# Shaping a nanobody against the Niveibacterium ProP effector

The starting design was a 119-residue nanobody that sat against a patch of helices and loops on the ProP effector of Niveibacterium. All structures and outcomes here were predicted by computation, not measured in an experiment.

Target sequence: MFRAWQPLAIGVDKQLIALHPEFPVKALKTALLIHTRSLPYYRNMAKATQRFALDGSIAGEVTDQQRKYASEQIGEIQRKRAEARRAAEEAEKARKAEELRQQKLQLLVSKFGGDKT

Starting nanobody: EVQLVESGGGLVQPGRSLTLSCAASGFTISAYLTGWYRQAPGKQRELVAAILFSYIYYADSVKGRFTISRDNAKNSIYLQMNSLRPEDTALYYCARSGPDYSGRYGPYWGQGTQVTVSS

Predicted starting complex, target first:
Amino acid sequence: MFRAWQPLAIGVDKQLIALHPEFPVKALKTALLIHTRSLPYYRNMAKATQRFALDGSIAGEVTDQQRKYASEQIGEIQRKRAEARRAAEEAEKARKAEELRQQKLQLLVSKFGGDKT
Amino acid sequence: EVQLVESGGGLVQPGRSLTLSCAASGFTISAYLTGWYRQAPGKQRELVAAILFSYIYYADSVKGRFTISRDNAKNSIYLQMNSLRPEDTALYYCARSGPDYSGRYGPYWGQGTQVTVSS
Repeated sequence: MFRAWQPLAIGVDKQLIALHPEFPVKALKTALLIHTRSLPYYRNMAKATQRFALDGSIAGEVTDQQRKYASEQIGEIQRKRAEARRAAEEAEKARKAEELRQQKLQLLVSKFGGDKT
Repeated sequence: EVQLVESGGGLVQPGRSLTLSCAASGFTISAYLTGWYRQAPGKQRELVAAILFSYIYYADSVKGRFTISRDNAKNSIYLQMNSLRPEDTALYYCARSGPDYSGRYGPYWGQGTQVTVSS
């Protein structure tokens, strides 16, 4: 059914809804949205020519424009990850600088406290 | 060839915990929508929890108390049931969706495991 990030047929959401009338439609659509916007899925879309139905049969094609869009989304995701990584590094540097400043203040407090012992 | 075998049910007191297991054979469990349903006497079978891709769904009645998980190496899914209540009493089924070798679409059910929550 969900083979190794293969491109899914247009309308696969309707197929899932029909198979599972008891399953919340919003949850099905959310699950598909998360899946089809993931890096592994875009990587397969960028190089694929065919789409697949839930039974594994060929059900449509991936156009040049869709492959190009997938490639652009890969770059977008990788750029956002690099930005998040840099932000995390800057936050860690700031935390360590504050930790060192607190250590220096604690040392000064120890000197005054030792004088009063 | 497709089989789902539930286990772990039993009689427990309110507030206690149980872990249900579902062992799958004849298919790769991560390739399908899989989950847990339950049916109390005189009621319709209802969805409890499911895994679809990386997404996990819980029915409102069990959120915060039940946890579904999947172990791909053991080809199994689990349901951790905490803070059990009498209204959780039901026959619990493991299920998967999707086509079989003949092209029919599921769900395919196990035999069920009984959970009874009573004093």

Numbering runs sequentially along each chain, not by an antibody scheme. Residues belong to the nanobody unless marked as the target's.

In CDR2, L52, F53, Y55 and Y57 lay along the helical stretch from target A27 to H35. CDR1's L33 rested on target H20 and F23, while framework Y37 hydrogen-bonded to target E22. CDR3 reached target L19, H20, L54 and D55. Each step was made on the working design, the best so far, and compared with it.

## CDR1 and the target's N-terminus

Step 1, Y32->A, removed a ring that only grazed target M1 and F2. The mutation was predicted to be harmless but no help, and was not kept. A32 made no stable contact, suggesting that the ring had contributed little.

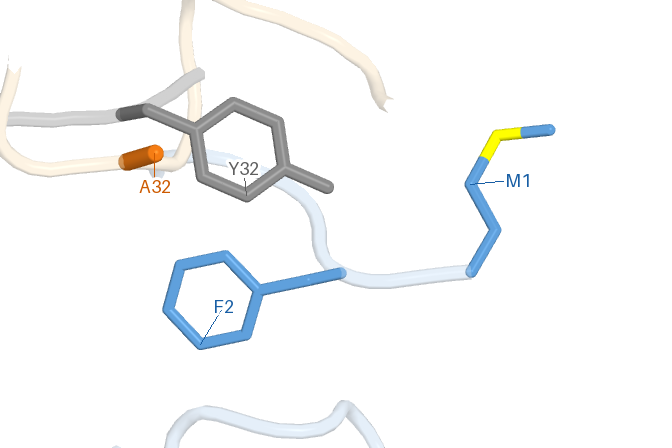
Y32->A near target M1 and F2, with the old side chain gray, the new one orange and target residues blue. The close-ups each come from a single predicted structure, whose polar contacts are dashed; only those that persist from model to model count as bonds in the text.

Step 2, Y32->E, replaced the same ring with an acidic side chain. It came out ahead in the prediction and entered the working design. E32 had no lasting contact either, though L52 moved from target F2 to F23, and Y57 and S97 lost some packing. These contacts did not explain the gain.

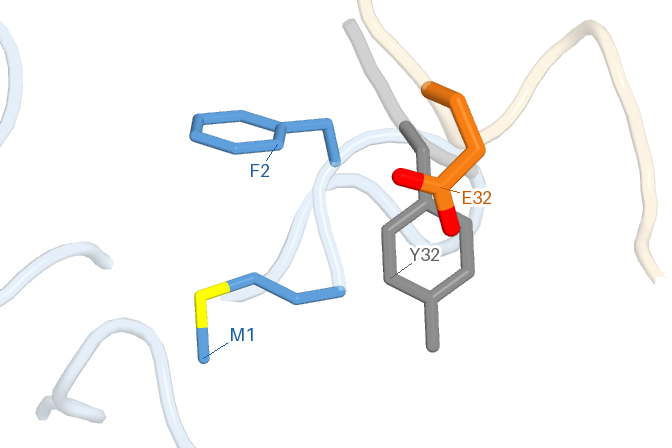
Y32->E near target M1 and F2.

Step 3 combined A31->S, E32->Y and P107->Y. Of the old residues, only A31 engaged the target, at its R3. The variant was predicted to bind worse and was dropped. The nanobody shifted, S31 merely brushed target F2, Y107 met target H20, and L52 left target F23. Undoing step 2 may have contributed.

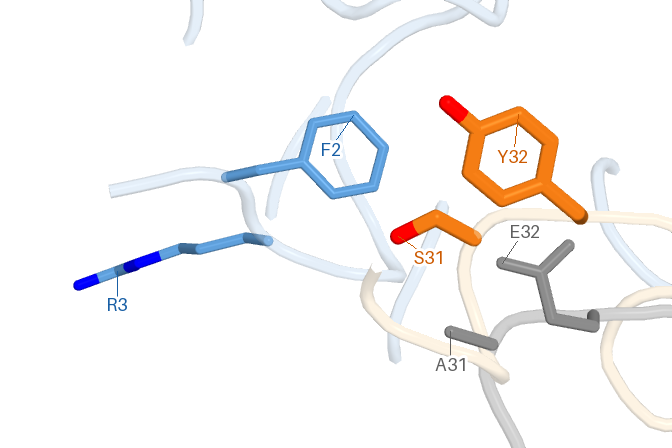
A31->S and E32->Y beside target F2 and R3.

## CDR3 at target L19

Step 4, Y105->M, exchanged a ring lying on target L19 for a flexible nonpolar chain. Predicted binding was essentially unchanged, and Y105 stayed. Methionine held the same contact, which apparently needed no aromatic ring.

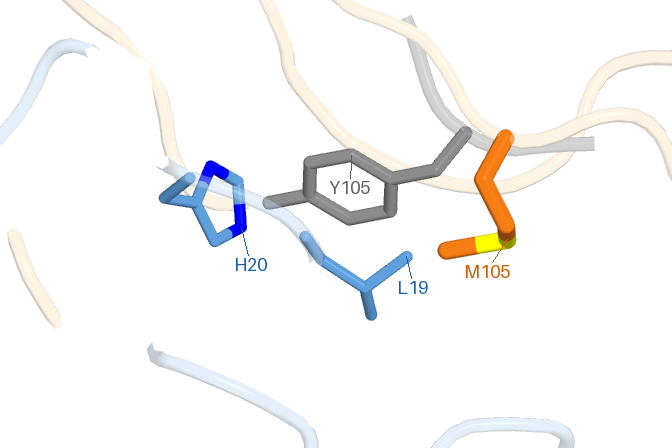
Y105->M beside target L19 and H20.

Step 5, Y105->I, put a branched side chain at that contact with target L19. It came out level in the prediction and was not adopted. I105 touched target L19, L54 and D55, so a broader footprint did not automatically bring a gain.

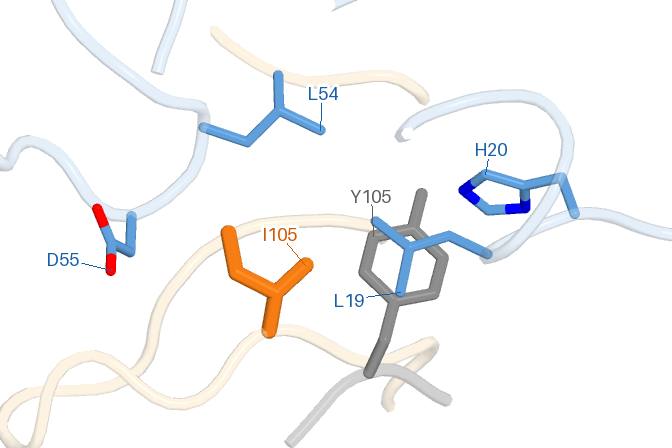
Y105->I among target L19, H20, L54 and D55.

## CDR1 and the helical face

Step 6 joined A31->V, L33->H and Y55->W. A31 had touched target R3, L33 target H20 and F23, and Y55 target A27, T30, A31 and I34. The set was computed to be strongly unfavorable and was discarded. No reliable binding arrangement emerged. Added polarity at 33 or bulk against the helix may have spoiled the fit, but neither was tested alone.

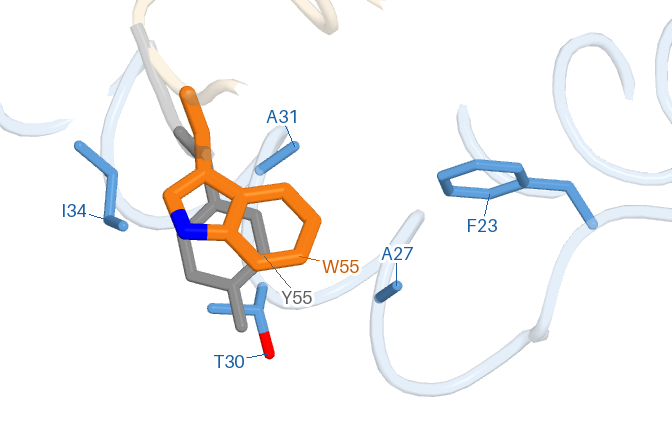
Y55->W with target F23, A27, T30, A31 and I34.

Step 7 made I29->S, S30->T and A31->N, where only A31 had a steady partner, target R3. This variant was predicted to bind much better and became the working design. The new residues hardly met the target, with S29 just grazing target R3. However, the nanobody repositioned: framework R45 formed a salt bridge with target E22, L52 reached target L28, and F53 left target F2. The benefit was probably indirect and could not be assigned to one mutation.

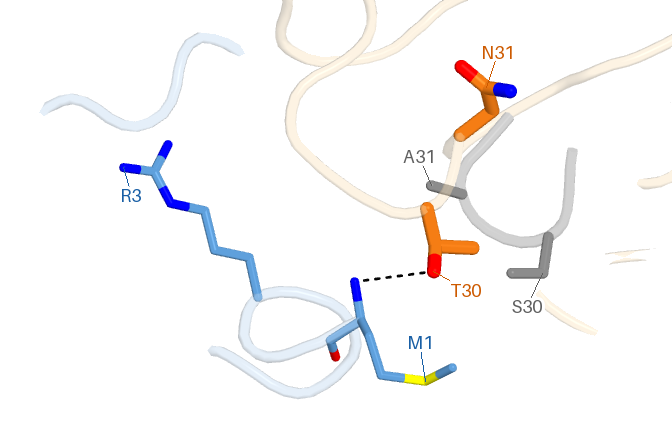
A31->N and S30->T near target M1 and R3.

## The surface around target H20

Step 8, L33->K, placed a positive charge where leucine lay against target H20 and F23. It was predicted to diminish binding sharply, and L33 stayed. Lysine reached the same partners, while L47 lost target E22. The likely cost was drawing a charged group out of water into a largely nonpolar contact.

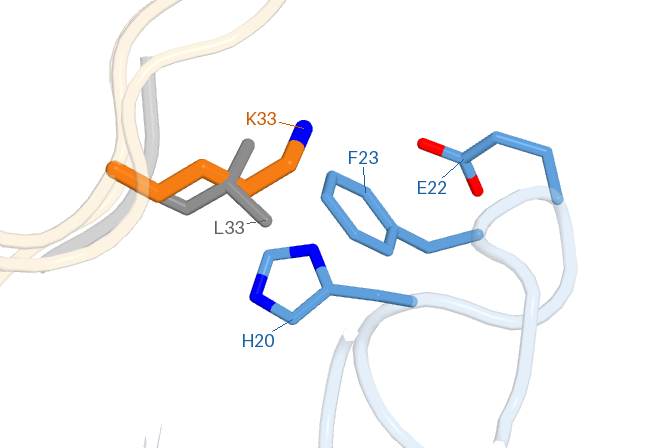
L33->K with target H20, E22 and F23.

Step 9 combined S97->G, P99->F and Y105->L. S97 had skimmed target H20 and P99 target L54, while Y105 rested on target L19 and L54. The variant came out far behind in the prediction and was dropped. F99 gained packing against target F2, L54 and D55, but the R45 salt bridge disappeared and L33 lost target F23. Those losses plausibly outweighed the additions.

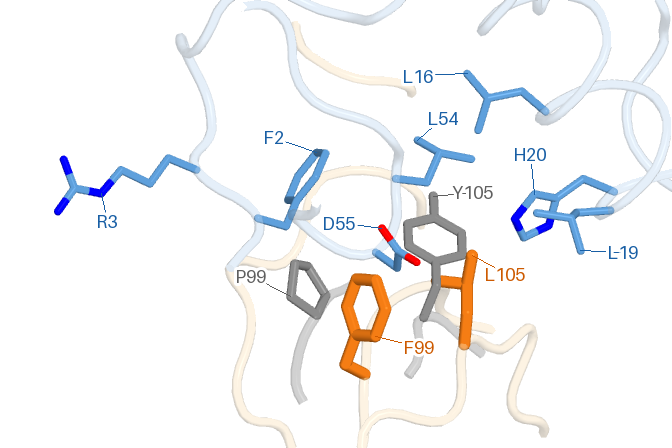
Y105->L and P99->F with target residues including F2, L19, L54 and D55.

Step 10, P107->M, replaced a proline in faint contact with target L19 and H20. The mutation was predicted to boost binding and was carried forward. M107 settled against target H20, and Y105 extended to target D55. The longer, flexible side chain probably covered surface that proline could barely reach.

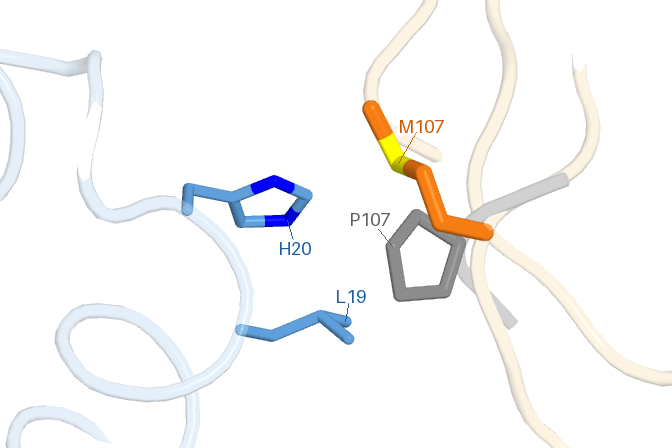
P107->M beside target L19 and H20.

## CDR2 at target H35

Step 11, F53->N, removed a ring nestled among target L16, A31, L32 and H35. It was computed to be unfavorable and was not kept. N53 hydrogen-bonded to target H35 and touched target W5, but L52 lost target F23 and L28. The new polar bond apparently could not repay the lost nonpolar packing.

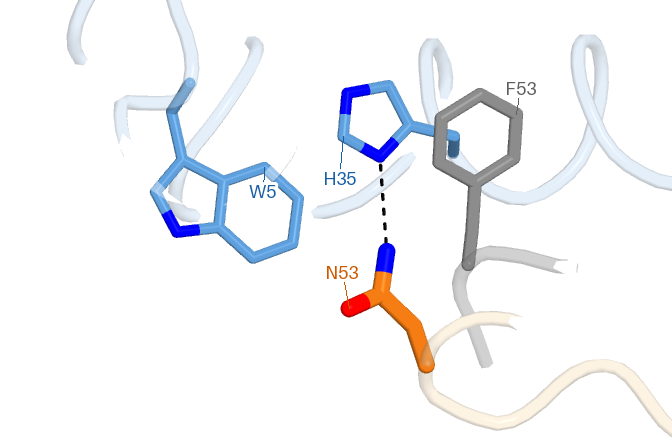
F53->N near target W5 and H35, with the old binder overlaid on the new pose.

## CDR3 and CDR1 along target L19 to F23

Step 12, S97->L, enlarged a residue that lightly touched target L19 and H20. This was predicted to be very harmful, so serine remained. L97 packed against target L19, while F53 lost target L16 and L47 lost target E22. The extra bulk may have wedged other parts of the interface apart.

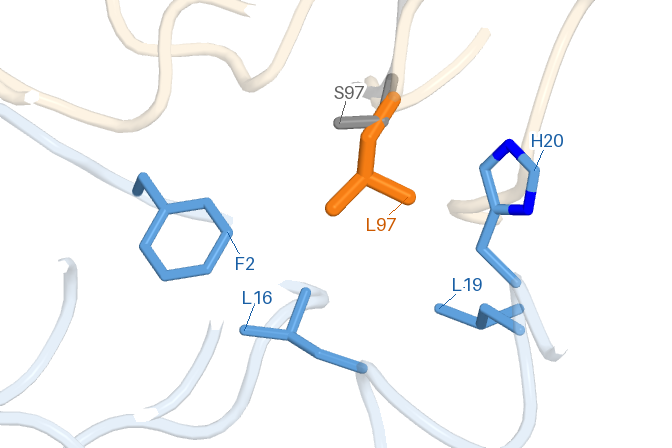
S97->L among target F2, L16, L19 and H20.

Step 13 made L33->V, P99->W and Y105->I. L33 had contacted target H20 and F23, Y105 target L19, L54 and D55, and P99 nothing consistently. The combination was predicted to bind much worse and was set aside. W99 reached target L54 and D55, and V33 added target L16, but the nanobody shifted and Y57 left target F23. Since Y105->I alone had been neutral earlier, the other mutations were likelier causes.

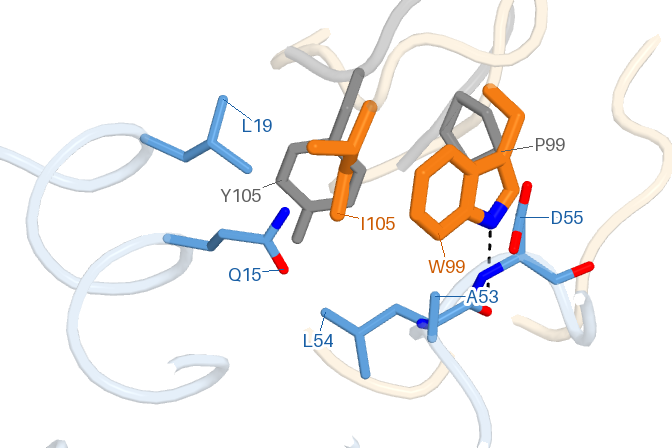
Y105->I and P99->W near target L19, L54 and D55, with the old binder overlaid on the new pose.

Step 14, L33->T, made the residue facing target H20 and F23 smaller and more polar. It came out behind in the prediction, and leucine stayed. T33 hydrogen-bonded to target H20 but no longer reached target F23. Although A50 picked up that ring, leucine's coverage seemed to be worth more.

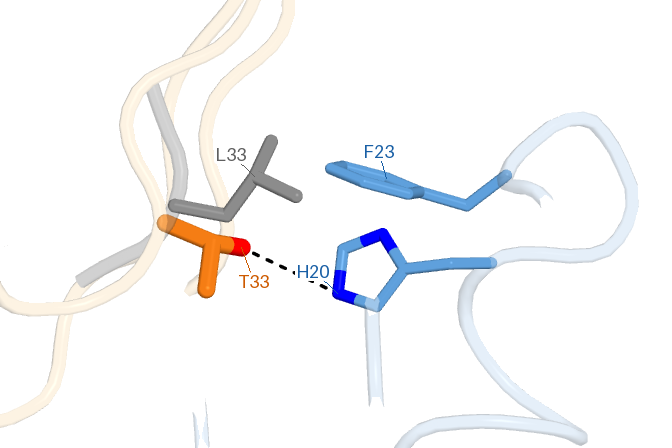
L33->T beside target H20 and F23.

Step 15 combined T28->M, N31->I and M107->W. T28 had no regular partner, N31 by now touched target A4, and M107 lay on target H20. The set was predicted to diminish binding and was dropped. W107 kept target H20 and M28 grazed target R3, but I31 made no stable contact and F53 lost target L16. The larger side chains seemed to add little, though none could be blamed individually.

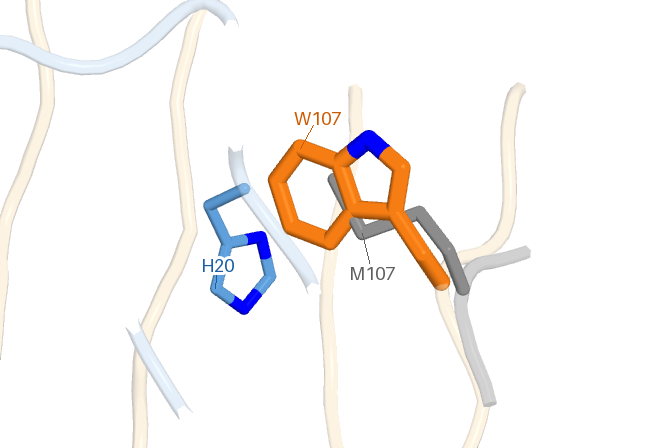
M107->W beside target H20.

## Position 53 and the target helix

Step 16, F53->H, offered a polar ring in place of the one against target L16, A31, L32 and H35. It was computed to be strongly unfavorable, and F53 remained. Like asparagine, histidine hydrogen-bonded to target H35 and touched target W5, while L52 lost target F23 and L28. This suggested that the site needed nonpolar character, not merely a ring.

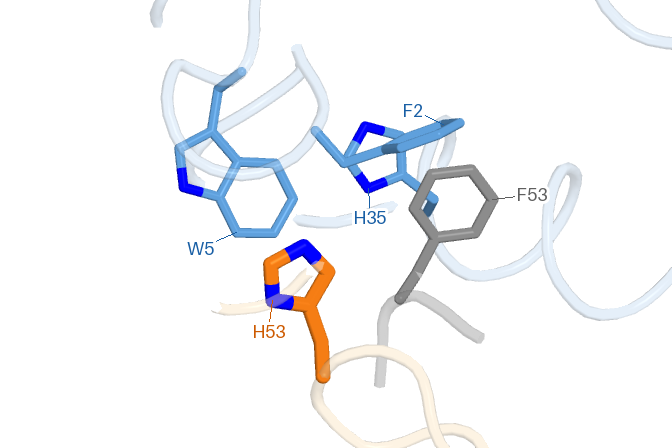
F53->H near target F2, W5 and H35, with the old binder overlaid on the new pose.

## The whole interface

The best design came from step 10 and carried I29->S, S30->T, A31->N, Y32->E and P107->M. It was predicted to bind far better than the start, with a confidently modelled interface.

Final nanobody: EVQLVESGGGLVQPGRSLTLSCAASGFTSTNELTGWYRQAPGKQRELVAAILFSYIYYADSVKGRFTISRDNAKNSIYLQMNSLRPEDTALYYCARSGPDYSGRYGMYWGQGTQVTVSS

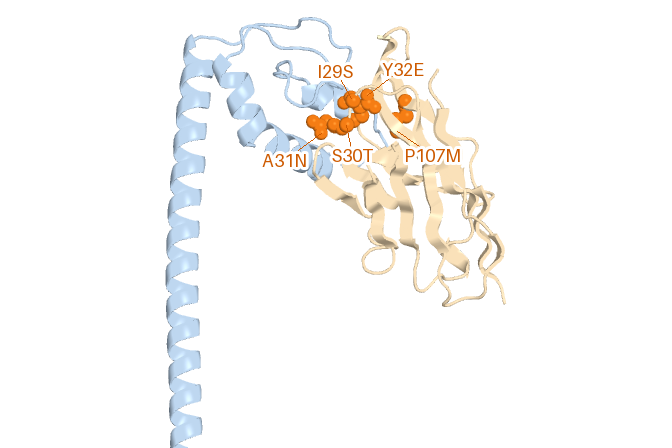
The final complex, with the target pale blue, the nanobody pale orange and side chains differing from the start as orange spheres.

The predictions favored a nonpolar core: leucine at 33 against target H20 and F23, and phenylalanine at 53 against target L16, A31, L32 and H35. L52, Y55 and Y57 extended this surface, and R45 paired with target E22, although none of these was mutated alone.

Around the core, they favored methionine at 107, glutamate at 32, and the polar set S29, T30 and N31. Position 105 accepted tyrosine, methionine or isoleucine, while 97 did much better with small serine than with leucine. They disfavored polar or charged replacements in the core, even those that added a hydrogen bond. Large rings at 99 also warranted caution, having appeared only in combinations predicted to bind much worse.